Sequence changes in a minibinder designed against a DUF4019 protein

The target was a DUF4019 domain-containing protein from Parasphingorhabdus.

Target sequence: MTEGAEMAETAVERLHMDYNAERFDKIYDAATKEYKAATTREMNNRLFKTIRKRLGKVVDAKRTGWNVNATTNGTFVSLVYETEFEKGKGQESYQMKVYDGSAKMNGFNVNSPELMVELEE

Starting binder: MKYKFSLSIDLRPKDKDNDDKLYPRLEIYADKDGKKYKFVFDFDKGKIKLYDLTDDDGDKENIFKFYKKFKKKIKKVFKEFFGEDFEIEIEE

All structures and binding outcomes described here were predicted by computer, and none was measured.

1. Phe70Ile changed a helix residue that only grazed target Leu119. The predicted effect was neutral, so the starting binder remained the template, the best design so far. Isoleucine kept the marginal contact, although binder Leu11 lost its packing on target Leu47.

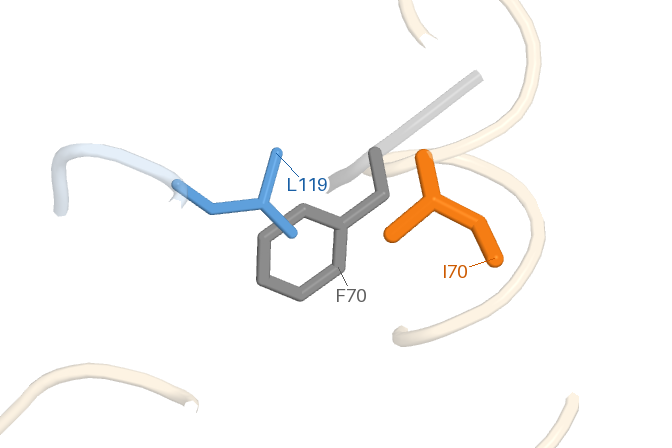
Phe70Ile near target Leu119, with the old binder overlaid on the new pose, the old side chain gray, the new one orange and target residues blue. Each close-up shows one of several predicted models, with close polar atoms joined by dashes; the discussion ignores those that don't recur across predictions.

2. Ser6Trp replaced a residue in the binder's first strand that rested against target Pro113. The predicted effect was negative, and the mutant had no reliable pose. The bulky indole may not have fitted where this strand met the target.

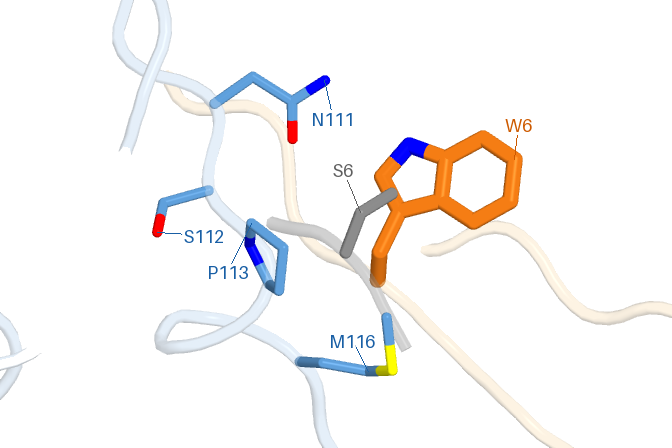
Ser6Trp with target Asn111, Ser112, Pro113 and Met116.

3. Tyr23Gly removed a loop side chain that had no stable contact with the target. With a positive predicted effect, this mutant became the template. Glycine made no contact either, but binder Asp10 gained a hydrogen bond to target Asn109, and binder Pro13 settled against target Glu34 and Ala38. Binder Leu22 left target Ala38, and the binder's Glu80 backbone lost its bond to target Thr50. The benefit was probably indirect, perhaps from a more flexible loop.

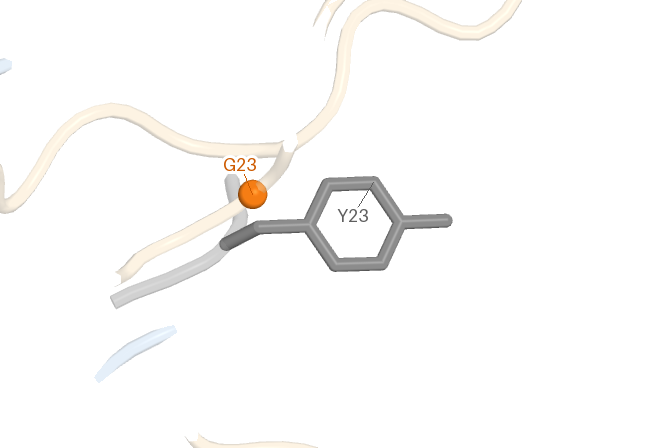
Tyr23Gly, with no target residue near enough to draw.

4. Leu11Asp altered a first-strand residue that packed against target Tyr35, Leu47 and Phe108 and shared a backbone hydrogen bond with Phe108. The predicted effect was strongly negative. No dependable pose emerged, probably because burying a carboxylate among these largely nonpolar side chains is costly.

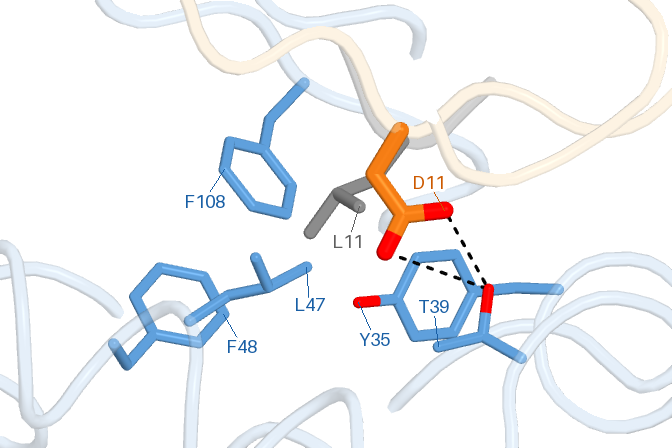
Leu11Asp with target Tyr35, Thr39, Leu47, Phe48 and Phe108.

5. Glu80Phe replaced a helix residue that touched target Thr50 and formed salt bridges with target Lys53 and Arg54. For this mutant the predicted effect was negative. The ring still met Thr50, but both salt bridges were gone, as was the hydrogen bond from binder Asp10 to target Asn109. Nonpolar packing apparently could not replace charge pairing at this basic patch.

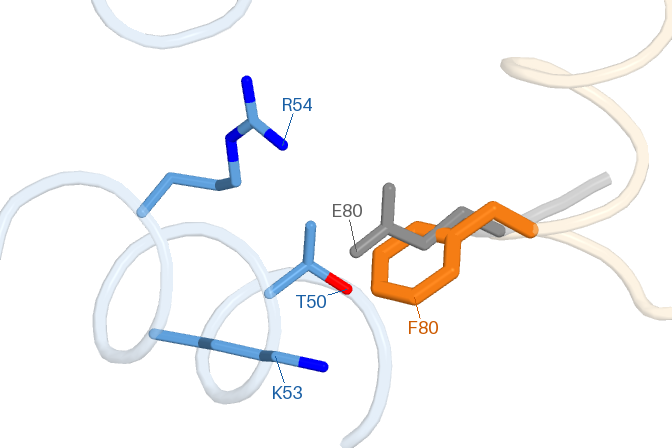
Glu80Phe with target Thr50, Lys53 and Arg54.

6. Ser6Ala removed the hydroxyl from a strand residue that, in this template, hydrogen-bonded to target Asn111 and touched target Pro113. A strongly negative effect was predicted, and the binder could not be placed with confidence. Since alanine adds no bulk, the hydroxyl itself seemed to matter.

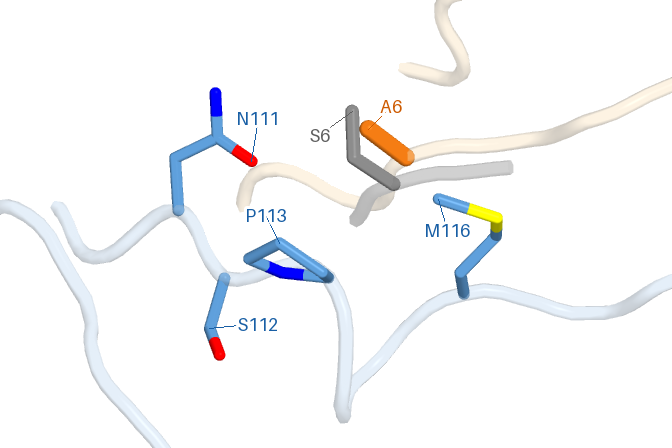
Ser6Ala with target Asn111, Ser112, Pro113 and Met116.

7. Asp17Ser removed a charge from a binder loop position without lasting target contact. The predicted effect was neutral, and the template was retained. Serine also formed no steady contact, suggesting that the interface did not rely on this side chain.

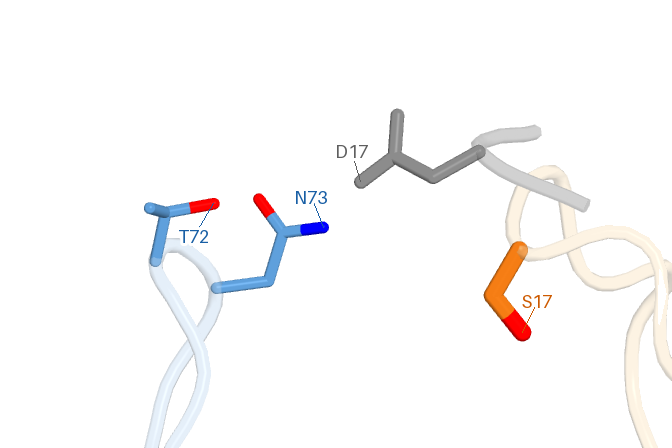
Asp17Ser with target Thr72 and Asn73.

8. Phe70Leu changed the helix residue that now brushed target Glu120 and Glu121. Here the predicted effect was negative. Leucine had no persistent target contact, and binder Leu11 lost its packing on target Phe108. These contacts did not clearly explain why leucine fared poorly when isoleucine had been tolerated in the earlier template.

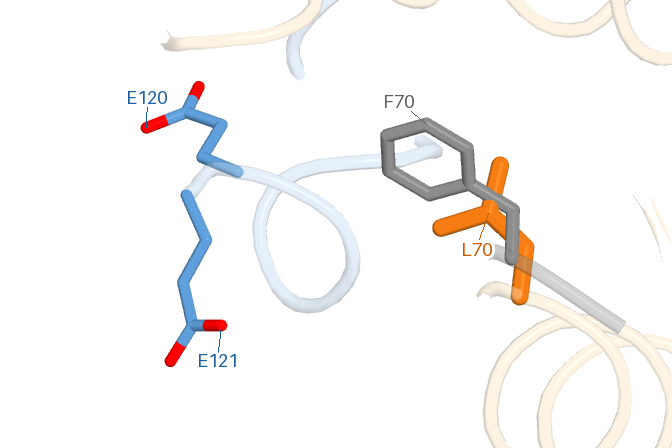
Leu substituted for Phe70, with target Glu120 and Glu121.

9. Leu11Val shortened the strand side chain that lay against target Tyr35, Leu47 and Phe108. The predicted effect was positive, and the change joined Tyr23Gly in the template. Valine kept Tyr35, Phe108 and the backbone bond to Phe108, while exchanging Leu47 for target Thr39. Binder Ile9 and Pro24 took up contact with Leu47 as binder Phe43 left it, and the Ile9 backbone lost a bond to target Asn109. A smaller nonpolar residue, well suited to strands, may have let its neighbors fit more closely.

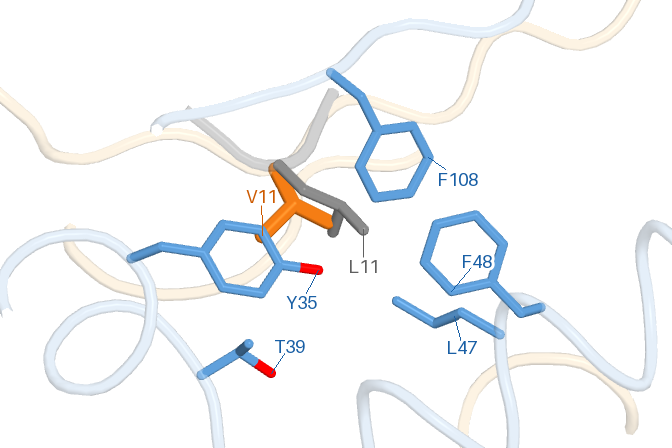
Leu11Val with target Tyr35, Thr39, Leu47, Phe48 and Phe108.

10. Glu80Ile replaced the helix glutamate that paired with target Lys53 and Arg54, touched target Thr50, and bonded through its backbone to target Arg46 and Thr50. The change had a negative predicted effect. Isoleucine only skimmed Arg46, Thr50 and Arg54, and the salt bridge from binder Lys69 to target Glu121 also disappeared. As with phenylalanine, the missing negative charge was the likely cause.

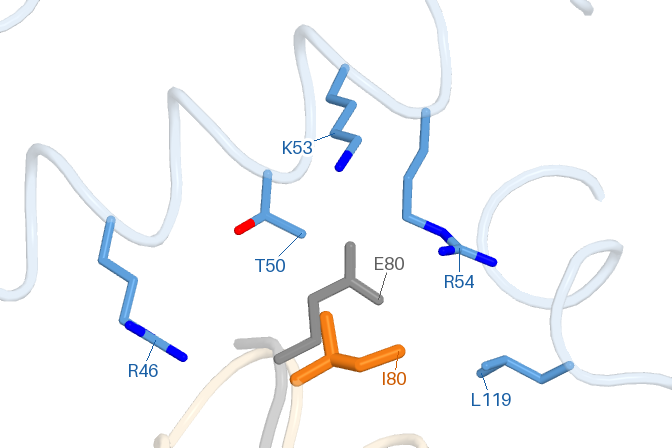
Glu80Ile with target Arg46, Thr50, Lys53, Arg54 and Leu119.

11. Val11Ile added one carbon to the strand residue nestled against target Tyr35, Thr39 and Phe108. Its predicted effect was negative. Isoleucine kept the backbone bond and reached target Leu47, but no longer packed against Phe108. Salt bridges from binder Lys2 and Lys69 to target Glu120 and Glu121 were also lost. Both residues are beta-branched, so valine's advantage probably lay in its smaller size.

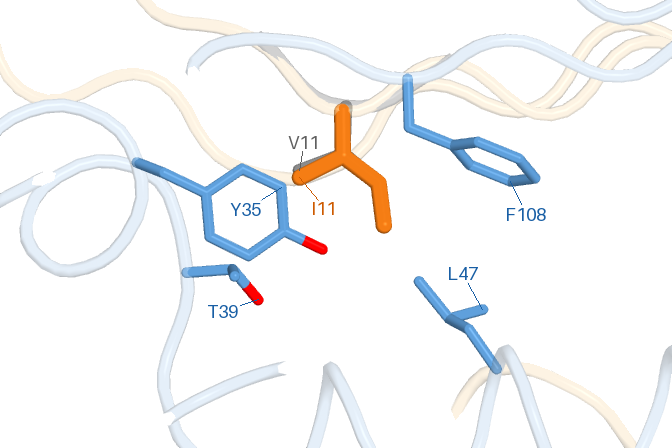
Val11Ile with target Tyr35, Thr39, Leu47 and Phe108.

12. Lys4Asn changed a first-strand residue that did not consistently touch the target. The effect was predicted to be neutral, and the change was not kept. Asparagine likewise stayed clear of the target. Binder Lys69 lost its salt bridge with target Glu121, which suggested that this pair was dispensable.

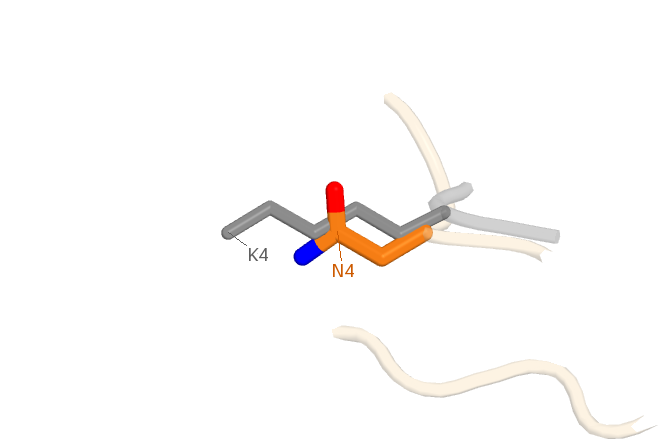
Lys4Asn, with no target residue within drawing range.

13. Ile9Asn put an amide at a strand position that packed against target Leu47 and Ile51 and paired with the backbone of target Val110. The predicted effect was strongly negative, and the pose shifted. Asn9 hydrogen-bonded to target Tyr35 and Thr39 and paired with the backbone of target Phe108, roughly where binder Val11 had been. Binder Leu7 lost its backbone bond to target Ser112. The strand appeared to have slipped out of register, perhaps because the polar group was ill suited to the hydrophobic site.

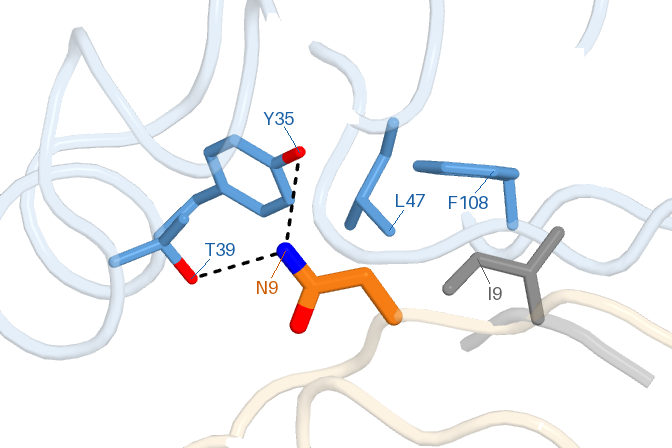
Ile9Asn with target Tyr35, Thr39, Leu47 and Phe108, the old binder overlaid on the new pose.

14. Ser6Tyr enlarged the strand residue next to target Pro113. This gave a strongly negative predicted effect. Tyrosine lay against target Met116 instead, while binder Phe5 and Leu7 lost Met116, and Leu7 lost its backbone bond to target Ser112. New contacts from binder Lys2 and Lys4 to target Glu118 did not compensate. Together with the tryptophan and alanine mutants, this suggested that the position needed to be both small and polar.

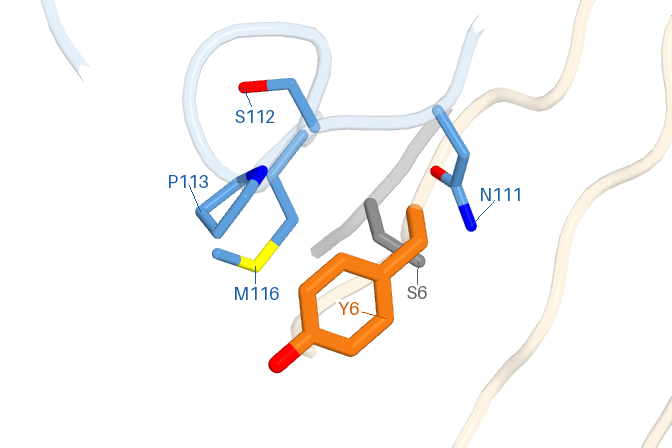
Ser6Tyr with target Asn111, Ser112, Pro113 and Met116.

15. Phe81His changed a helix residue that leaned on target Leu47, Thr50 and Arg54. The predicted effect proved negative. Histidine kept Thr50 and Arg54 and hydrogen-bonded to the backbone of target Leu115, but lost Leu47. The binder's Lys79 backbone also lost its bond to target Arg46. The smaller, more polar ring probably covered this hydrophobic surface less well.

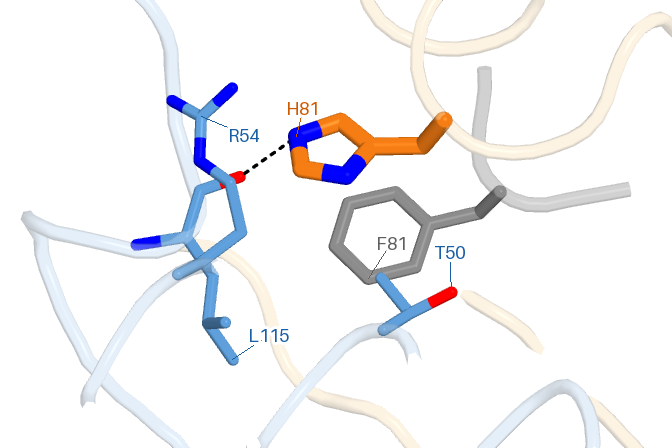
Phe81His with target Thr50, Arg54 and Leu115, the old binder overlaid on the new pose.

16. Lys73Arg exchanged one basic residue for another at a helix position that touched target Leu119 and hydrogen-bonded to the backbone of target Glu120. A negative effect was predicted. Arginine kept Leu119 but not the hydrogen bond, although binder Ile9 gained contacts with target Phe108 and Asn109. The broader guanidinium group may have fitted less well beside the target's C-terminal loop.

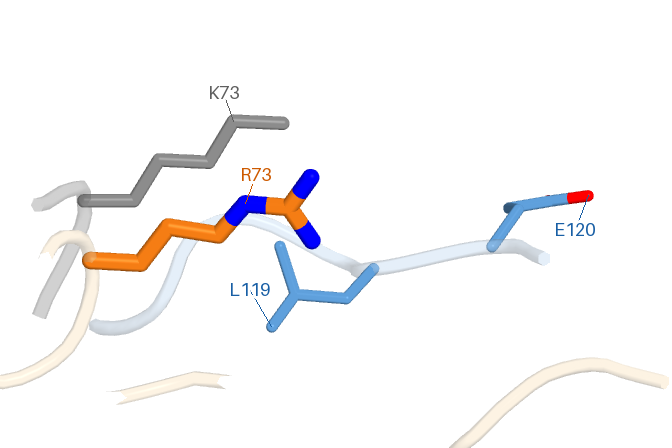
Lys73Arg with target Leu119 and Glu120.

17. Glu61Lys reversed the charge of a helix residue with no regular target contact. The predicted effect was positive, and the mutant became the template. Lysine made no stable contact either, and binder Glu80 lost its packing on target Thr50, so the contacts did not account for the gain. A long-range attraction to the target's acidic C-terminus was one possibility.

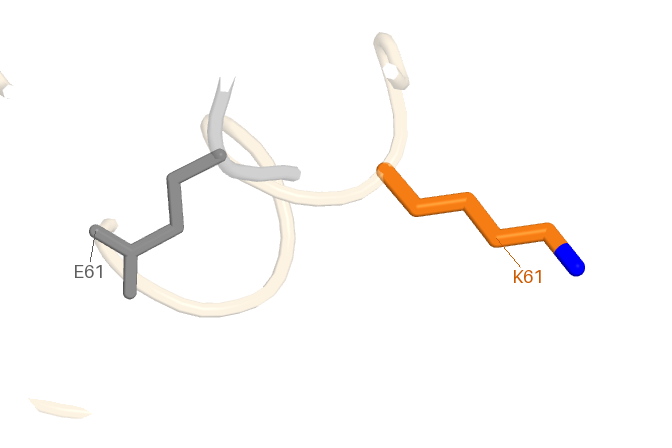
Glu61Lys, with the old binder overlaid on the new pose and no target residue near enough to draw.

The best design carried Tyr23Gly, Leu11Val and Glu61Lys. Its interface was modelled with confidence, and its predicted binding was far better than that of the starting binder.

Final binder: MKYKFSLSIDVRPKDKDNDDKLGPRLEIYADKDGKKYKFVFDFDKGKIKLYDLTDDDGDKKNIFKFYKKFKKKIKKVFKEFFGEDFEIEIEE

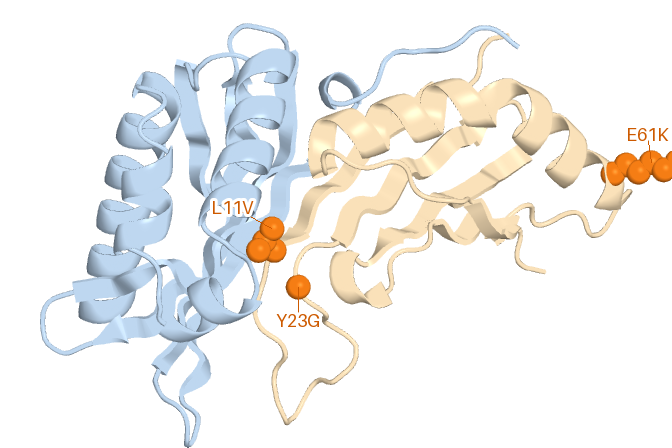
The final complex, with the target pale blue, the binder pale orange and the side chains that differ from the start as orange spheres.

The predictions favored a binder strand held in register with the target, with the backbones of binder Leu7, Ile9 and Val11 bonded to target Ser112, Val110 and Phe108. Position 9 was best left hydrophobic against target Leu47 and Ile51. Position 11 favored a small nonpolar side chain against target Tyr35, Thr39 and Phe108, with valine ahead of leucine and isoleucine. At position 6, beside target Pro113, serine outperformed every replacement tried.

On the binder helix, the predictions favored an acid at position 80 for target Lys53 and Arg54, phenylalanine at 81 for target Leu47 and Thr50, and lysine over arginine at 73 beside target Leu119. Binder Phe5, Leu7, Val77 and Phe82 supplied further nonpolar packing on target Met116 or Met43, but were not varied. Gly23 and Lys61 were favored without steady target contact, so positions outside the interface also mattered.

The changes to avoid, according to the predictions, were aromatic bulk or loss of the hydroxyl at binder position 6, polar or charged groups at 9 and 11, leucine at 70, nonpolar residues at 80 and a polar ring at 81.